# Design review: a minibinder for an Actinomycetaceae phosphoribosyltransferase domain

The starting design is a 68-residue minibinder that lays two helices and two strands against a phosphoribosyltransferase domain-containing protein from Actinomycetaceae. All structures and outcomes here are computed predictions, and none has been tested experimentally.

Target sequence: MPMRLISLGEYEGALRRIILTAKHDRANNLQGWLLQAGGSLAKGWLTRRTVVDVPLAGSPLLIVPVPSQWTRWWRGLMVTPHIARGFASHLEAEGIDVMVAPVLTKAWGSTQAGKSGAQRRARSNTVSALVDLRGAQCILVDDVVTTGATMLACRRAVEYAGGHCFVGVSLADVHNCRPLK

Starting design: EEEFVSIRPRRTPKMRKYDAIALILFEIYAKLADSDDGDDSIIDLVTSLISRVFSLYLKSAEGNFEEV

The two are predicted to dock like this:
């Protein structure tokens, strides 16, 4: 099943500018806009969802932020969590049982225990789930999607942990979001 | 290979208008943010205008989401 990527538009023009501005500390006034943008993405998903996206009765719907190196390096970059909160808040207002669940992390160094140089090289761009996700329906949230490689890694991590992931959302994407050869 | 289906709002003349207005406001914001004279109340006003223009952008995109 292909993953459906929902965005507000291409990463260009004013959309690019507002995303970059929101990532800086002195753009704190744009946090409300990030909540609104998340809500608009939720409206987009609700109008375009298919039967595979709809959680079965009793199954949780999780809004899962894509993990970011920027959070660790650039303290104060709060873009993705606010998008996720806005998305979830809109769904809650529509009566949908949902939660924001930051259950994914970038994995480092698990291959360092192998004492092999080849294992050390295998660690790039690996994503892992922190908890068992059996039965969960997951919607991934990121700020910008370029190649989509991170989204696919997150989908694989969700699936490996027993969850389902057919949808990703972002503020912007690049026009040719296709895996490279 | 075909791992994604992209869904975006169709760009309309109204969305292009709001995009252009937002870019003008961003030029003003950039000058105020770099200036020693920057008054926080003026910077907040310009940021509020940018936010309001993007709210109009978001509203004009509602219902326009389609596969690309």
């Amino acid at each position: 099943m292909p993953m459906r990527l929902i965005s507000l538009g291409e990463y260009e023009g004013a959309l690019r500018r507002i995303i970059l501005t929101a990532k800086h500390d002195r753009a704190n006034n744009l946090q409300g806009w990030l909540l609104q943008a998340g809500g608009s993405l939720a409206k987009g998903w609700l109008t375009r969802r298919t039967v595979v996206d709809v959680p079965l009765a009793g199954s949780p719907l999780l809004i899962v932020p894509v993990p970011s190196q920027w959070t660790r390096w650039w303290r104060g970059l709060m873009v993705t969590p606010h998008i996720a909160r806005g998305f979830a808040s809109h769904l809650e207002a529509e009566g949908i049982d949902v939660m924001v669940a930051p259950v994914l992390t970038k994995a480092w160094g698990s291959t360092q225990a192998g004492k092999s140089g080849a294992q050390r090289r295998a660690r790039s761009n690996t994503v892992s789930a922190l908890v068992d996700l059996r039965g969960a329906q997951c919607i991934l949230v990121d700020d910008v999607v370029t190649t989509g490689a991170t989204m696919l890694a997150c989908r694989r991590a969700v699936e490996y942990a027993g969850g389902h992931c057919f949808v990703g959302v972002s503020l912007a994407d690049v026009h040719n979001c296709r895996p490279l050869k | 290979e075909e791992e994604f289906v992209s869904i975006r709002p169709r760009r309309t003349p109204k969305m292009r208008k709001y995009d252009a207005i937002a870019l003008i406001l961003f030029e003003i914001y950039a000058k105020l943010a770099d200036s020693d004279d920057g008054d926080d109340s003026i910077i907040d006003l310009v940021t509020s205008l940018i936010s309001r223009v993007f709210s109009l952008y978001l509203k004009s995109a509602e219902g326009n989401f389609e596969e690309v």

The binder's first strand pairs with the target's backbone at M3, L5 and S7. Its first helix lies along target A14, R17, I18 and T21, while its second runs from target N29 past W33 to S40. Its second strand rests on target I6 and G44. Every change is to the binder, and each design is compared with its parent, the best design up to that point.

## The helical face and the N-terminus

The first design makes T47Q in the second helix, where threonine rests against target N29 and L30. The variant is predicted to bind about as tightly as the parent, and is not kept. Glutamine retains N29 but leaves L30, suggesting that this contact with L30 contributes little.

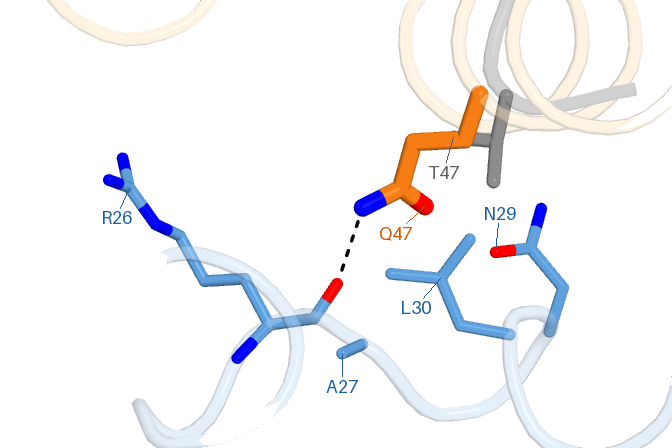
T47Q beside target R26, A27, N29 and L30, with the old side chain gray, the new one orange and target residues blue. Only one of the repeated predictions is pictured each time, with dashes for its possible hydrogen bonds; the text follows the consensus of the predictions, so the two can differ.

Y57W replaces a second-helix tyrosine that only grazes target L8. Once it is in the sequence, predicted affinity is higher, and this design becomes the parent. Tryptophan settles against L8, probably covering that nonpolar side chain better with its larger ring. Hydrogen bonds also appear from the backbones of binder F54 and S55 to target W33 and Q36, respectively, and from binder E62 to target S40.

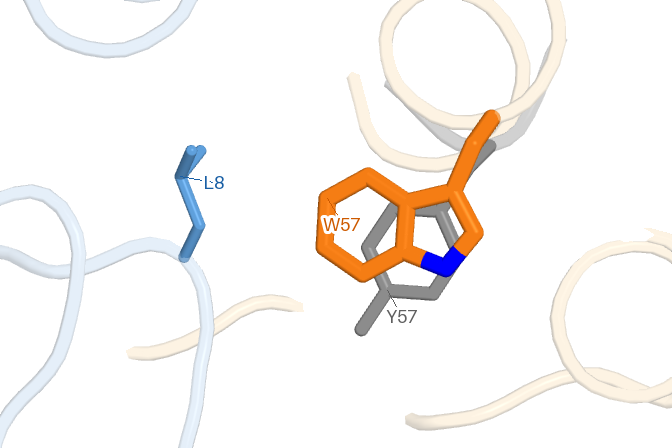
Y57W beside target L8.

F26L/D44Q/L58Y/E67R spans both helices and the second strand. In the parent, F26 covers target R17, I18 and T21; D44 brushes N29; L58 sits among L8, W33, Q36 and A37; and E67 forms a salt bridge with R4. With all four present, the binder's modelled hold stays about the same, so the parent remains.

L26 gives up target T21, Q44 still brushes N29, Y58 keeps L8 but shifts to S40 and K43, and R67 loses the salt bridge. New hydrogen bonds from binder Y29 to target D25 and N29 may offset the losses.

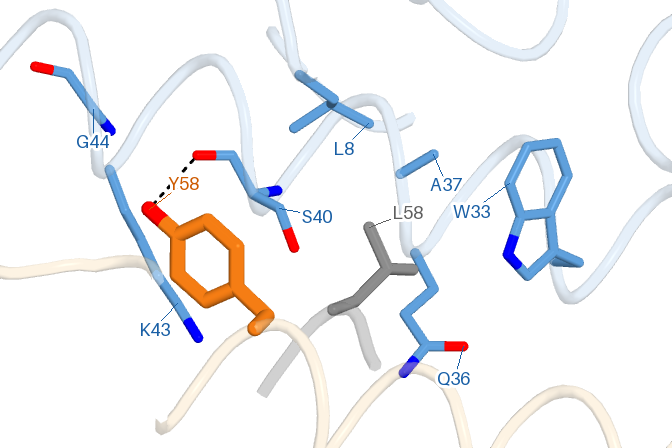
L58Y among target L8, W33, Q36, A37, S40 and K43.

E2R reverses the charge of a loop residue that skims target P2 and H175. The complex is predicted to be about as tight as the parent's, and the change is dropped. Arginine only grazes P2, consistent with a position too peripheral for charge to matter much.

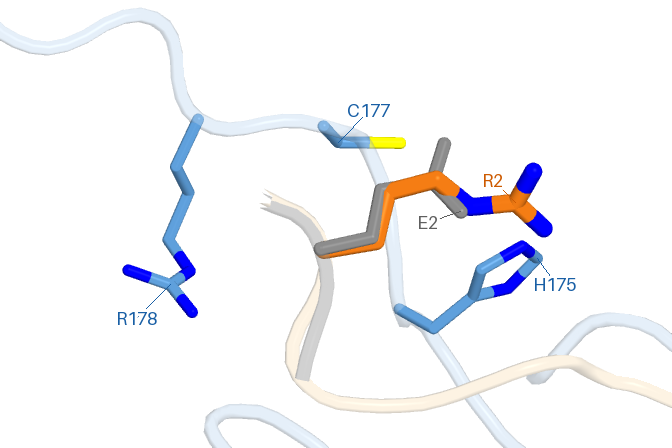
E2R near target H175, C177 and R178.

## The patches around target R17 and L8

F26R replaces the first-helix ring lying across target R17, I18 and T21. With this change, expected affinity is lower. The new arginine contacts R17 and hydrogen-bonds to T21, but leaves I18, and the backbone bonds from binder F54 and S55 disappear. A positive charge beside target R17 is a plausible cause.

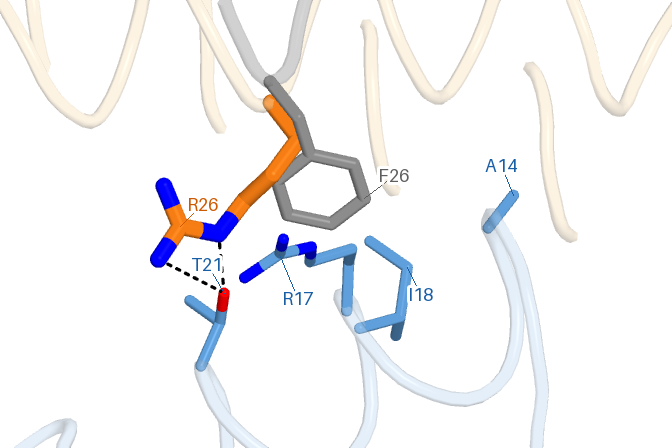
F26R beside target A14, R17, I18 and T21.

E3R/F26D alters the same ring along with binder E3, which pairs with the backbone of target M3 and touches L152. When both are present, the binder's hold is predicted to loosen. R3 preserves the old contacts, while D26 makes a salt bridge to target R17 and a hydrogen bond to T21. The same two backbone bonds are lost. The salt bridge may not repay the cost of stripping water from aspartate, although E3R could also contribute.

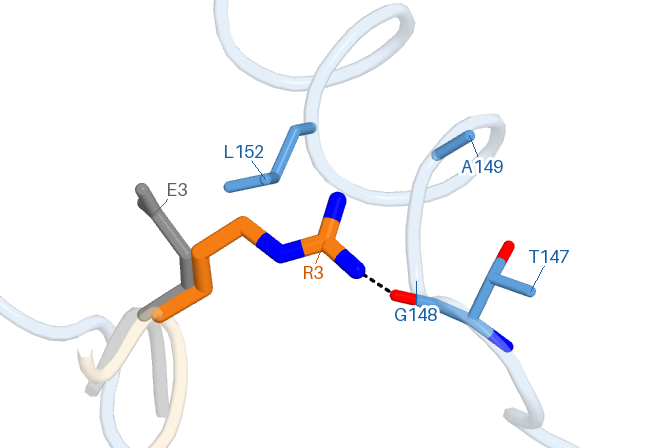
E3R near target T147, G148, A149 and L152.

L58I reshapes the second-helix leucine seated among target L8, W33, Q36 and A37. The variant is computed to bind less tightly than the parent. Isoleucine keeps the helical contacts but loses L8, and binder F54 loses its bond to target W33. Branching closer to the backbone probably leaves the side chain less able to span this patch.

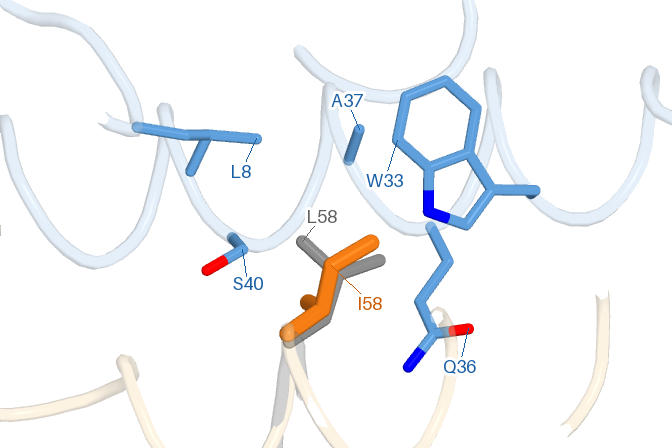
L58I among target L8, W33, Q36, A37 and S40.

## The strands and the neighboring helices

R8K/D19Y/A30G/F65S changes both strands and the first helix. Binder R8 forms salt bridges with target E10 and D173, D19 grazes A14, A30 has no lasting contact, and F65 lies on I6 and G44. Once these changes are made, predicted affinity is far lower.

K8 retains both bridges and Y19 adds hydrogen bonds to the target backbone at E12, A14 and L15, but S65 loses touch with the target. Lost aromatic packing and a helix-weakening glycine are both plausible causes, and this design cannot separate them.

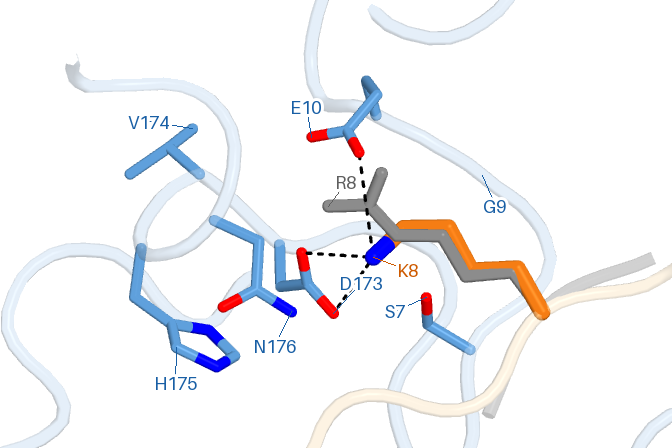
R8K near target S7, G9, E10 and D173.

E3F/A22Y replaces the glutamate beside target M3 and L152 and a first-helix alanine that scarcely reaches target A14. With the pair present, the modelled hold loosens greatly. F3 adds target P179 and Y22 hydrogen-bonds to W33, but binder F54 loses its packing against A14 and its bond to W33. This suggests that tyrosine crowds F54, though neither change is tested alone.

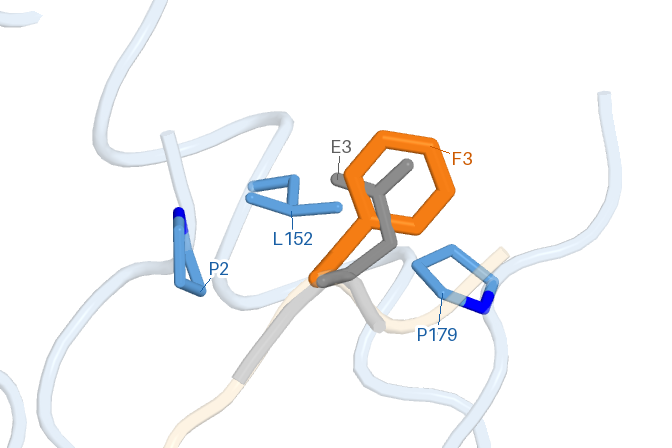
E3F near target P2, L152 and P179.

R8H removes the first-strand arginine that lies along target G9 and E10 and pairs with the charges of E10 and D173. The variant is predicted to bind about as tightly as the parent, which is retained. Histidine hydrogen-bonds to target S7 and D173, apparently compensating for the salt bridges.

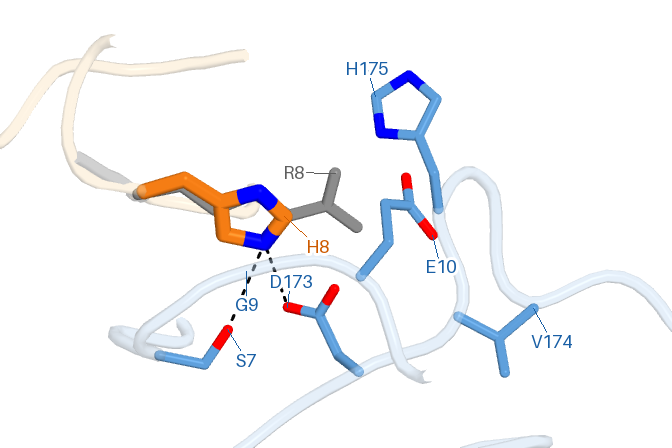
R8H beside target S7, G9, E10 and D173.

F26N again replaces the ring over target R17, I18 and T21. With asparagine in the sequence, computed affinity is essentially unchanged, and the parent stays. N26 touches R17 and hydrogen-bonds to T21, while binder Y29 gains target H24 and A27. The I18 contact and the backbone bonds from binder F54 and S55 vanish here too, so their loss alone seems not to explain the charged variants.

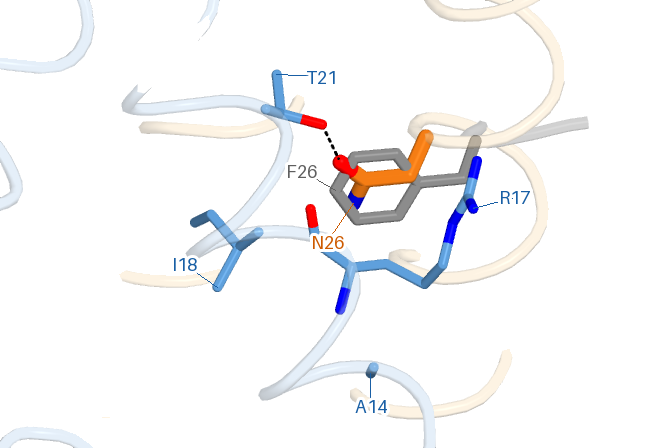
F26N beside target A14, R17, I18 and T21.

F4W/R8N/E62P/F65M changes the strands and a loop. Binder F4 nestles among target M3, L5, G148, M151 and L152; R8 bridges to E10 and D173; E62 bonds to S40 and K43; and F65 covers I6 and G44. With all four present, the hold is expected to loosen sharply.

W4 and M65 keep their predecessors' partners and add others, but N8 has no salt bridges and P62 leaves the target. Lost charge pairing or proline's backbone constraint may be responsible, though a strained fit for tryptophan is also possible.

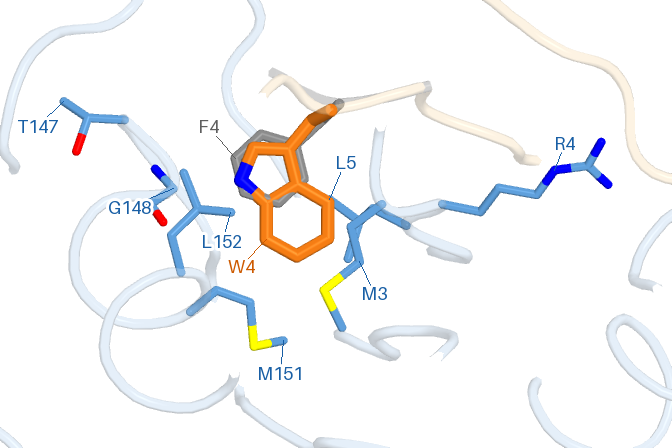
F4W among target M3, R4, L5, G148, M151 and L152.

R8L/F26Y/L58I/E67D alters the arginine paired with target E10 and D173, the ring over R17, I18 and T21, the leucine spanning L8 and W33, and the glutamate paired with R4. The predicted complex is far weaker than the parent's. The salt bridges at both positions disappear, Y26 retains only target R17, and I58 again misses L8. L58I is unfavorable alone, and the other losses probably compound it.

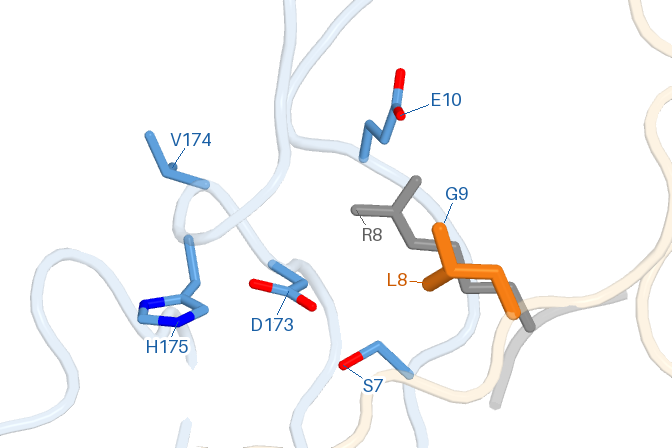
R8L near target S7, G9, E10 and D173.

I7Q/S51F/E62Y/V68W includes binder I7, which pairs with the backbone of target L5 and S7 and contacts I6 and R48. S51 brushes target L30 and W33, E62 bonds to S40 and K43, and V68 has no stable partner. Once these are in the sequence, predicted affinity is far lower. The binder cannot be placed reliably, so no contacts explain the result.

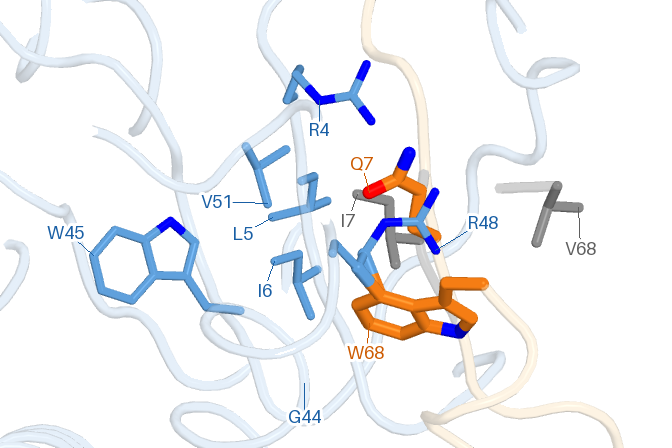
I7Q and V68W with target R4, L5, I6, G44, W45 and R48.

F4V/L23I/F54Y/F65E changes four nonpolar residues. Binder F4 fills the pocket by target M151 and L152, L23 touches A14, F54 sits among A14, L15, I18 and W33, and F65 covers I6 and G44. With this set present, the computed hold is much looser. No dependable binding arrangement emerges. Altering three packed phenylalanines could well be costly, but none can be singled out.

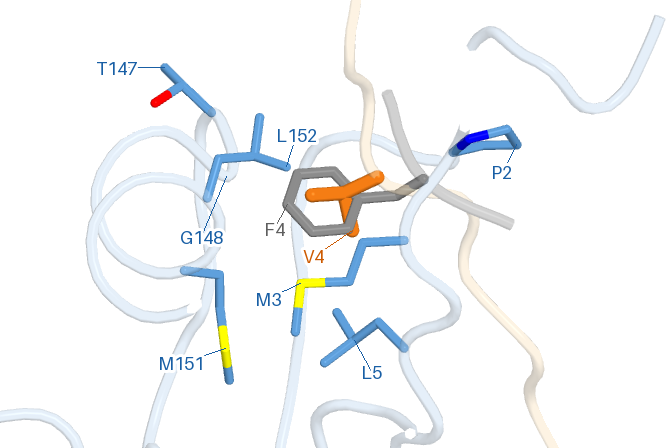
F4V with target M3, L5, G148, M151 and L152.

## Around target T21, N29 and D173

T47F replaces the second-helix threonine against target N29 and L30. The variant is predicted to bind about as tightly as the parent, and is not carried forward. The ring keeps both partners and reaches target T21. Taken with T47Q, this suggests a tolerant position where extra bulk earns little.

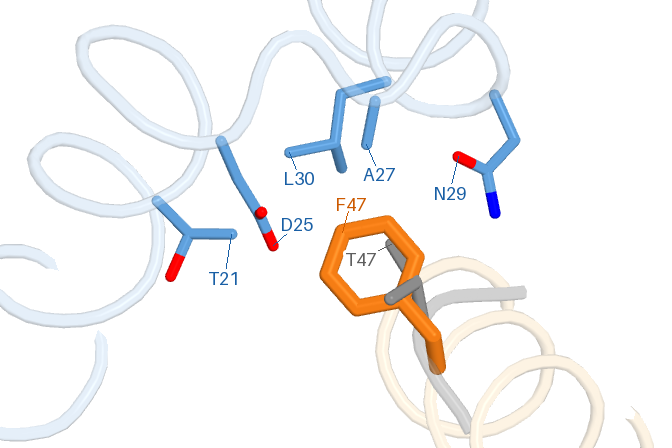
T47F near target T21, D25, A27, N29 and L30.

F26L/E27D changes the ring over target R17, I18 and T21 and its neighbor, which has no persistent contact in the parent. Once both are in the sequence, predicted affinity is higher, making this the new parent.

L26 lies against target R17 and T21 and bonds to R17 through its backbone, while D27 forms a salt bridge with R17. Binder Y29 gains target H24 and A27. An uncharged side chain beside an acid plausibly suits arginine's nonpolar stem and charged tip, although neither change is isolated.

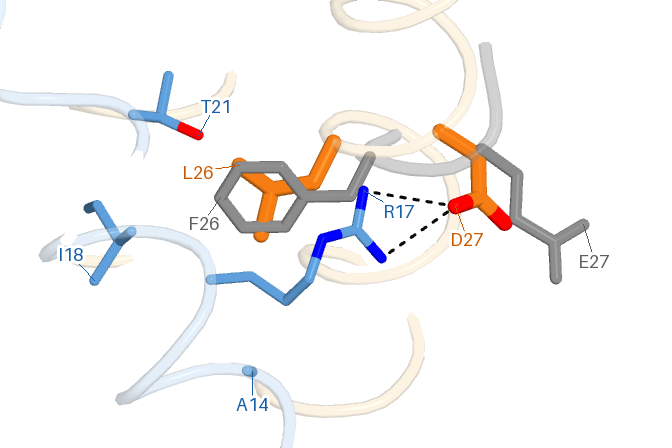
F26L and E27D beside target A14, R17, I18 and T21.

E1N/S6H/P9L/D44S involves the N-terminus, first strand and second helix. Binder E1 has no steady partner, S6 grazes target L5 and D173, P9 rests on L8, and D44 brushes N29. Provided all four are present, the hold is predicted to tighten, and the changes are kept.

N1 stays free, while H6 hydrogen-bonds to target D173 and contacts H175. L9 keeps target L8 and adds a backbone bond to S7, probably because leucine has the amide hydrogen that proline lacks. S44 bonds to target N29 through both backbone and side chain. Binder E62 loses contacts with target S40 and K43, but the combined gains appear to outweigh this.

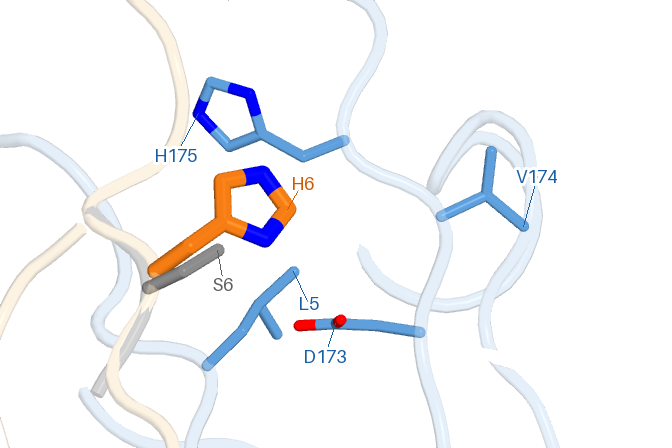
S6H beside target L5, D173, V174 and H175.

## The whole interface

The best design combines Y57W, F26L/E27D and E1N/S6H/P9L/D44S. It is predicted to bind far better than the starting design, with a confidently modelled interface.

Final design: NEEFVHIRLRRTPKMRKYDAIALILLDIYAKLADSDDGDDSIISLVTSLISRVFSLWLKSAEGNFEEV

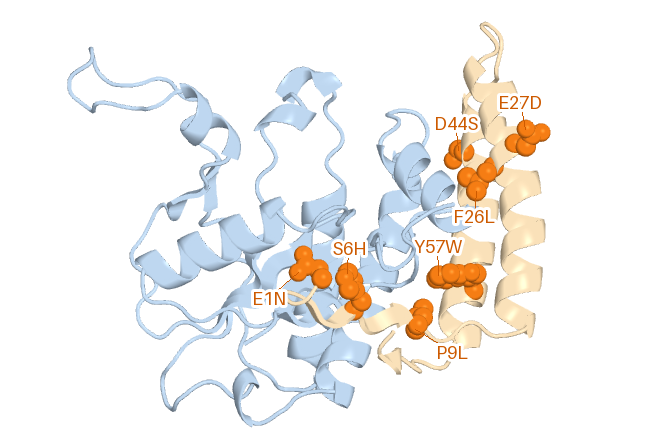
The final complex, with the target pale blue, the binder pale orange and side chains that differ from the start as orange spheres.

The predictions favor a binder strand that pairs with target M3, L5 and S7 through positions 3, 5, 7 and 9, with a free backbone amide at 9. Hydrogen-bond donors at binder positions 6 and 8 suit target D173. Binder F4, I7, F54 and F65 supply nonpolar packing, and every design that alters them fares far worse, though always with other changes present. The clearest single-change evidence concerns target L8, which prefers tryptophan over tyrosine at binder position 57 and leucine over isoleucine at 58.

Near target R17, the favored pair is leucine at binder position 26 and aspartate at 27, although that salt bridge does not persist in the final model. Serine at binder position 44 fits target N29, while positions 2 and 47 tolerate the changes tried. The predictions argue against charge at binder position 26 and, less certainly, against bulk at 22, glycine at 30, proline at 62 and polar residues at 65.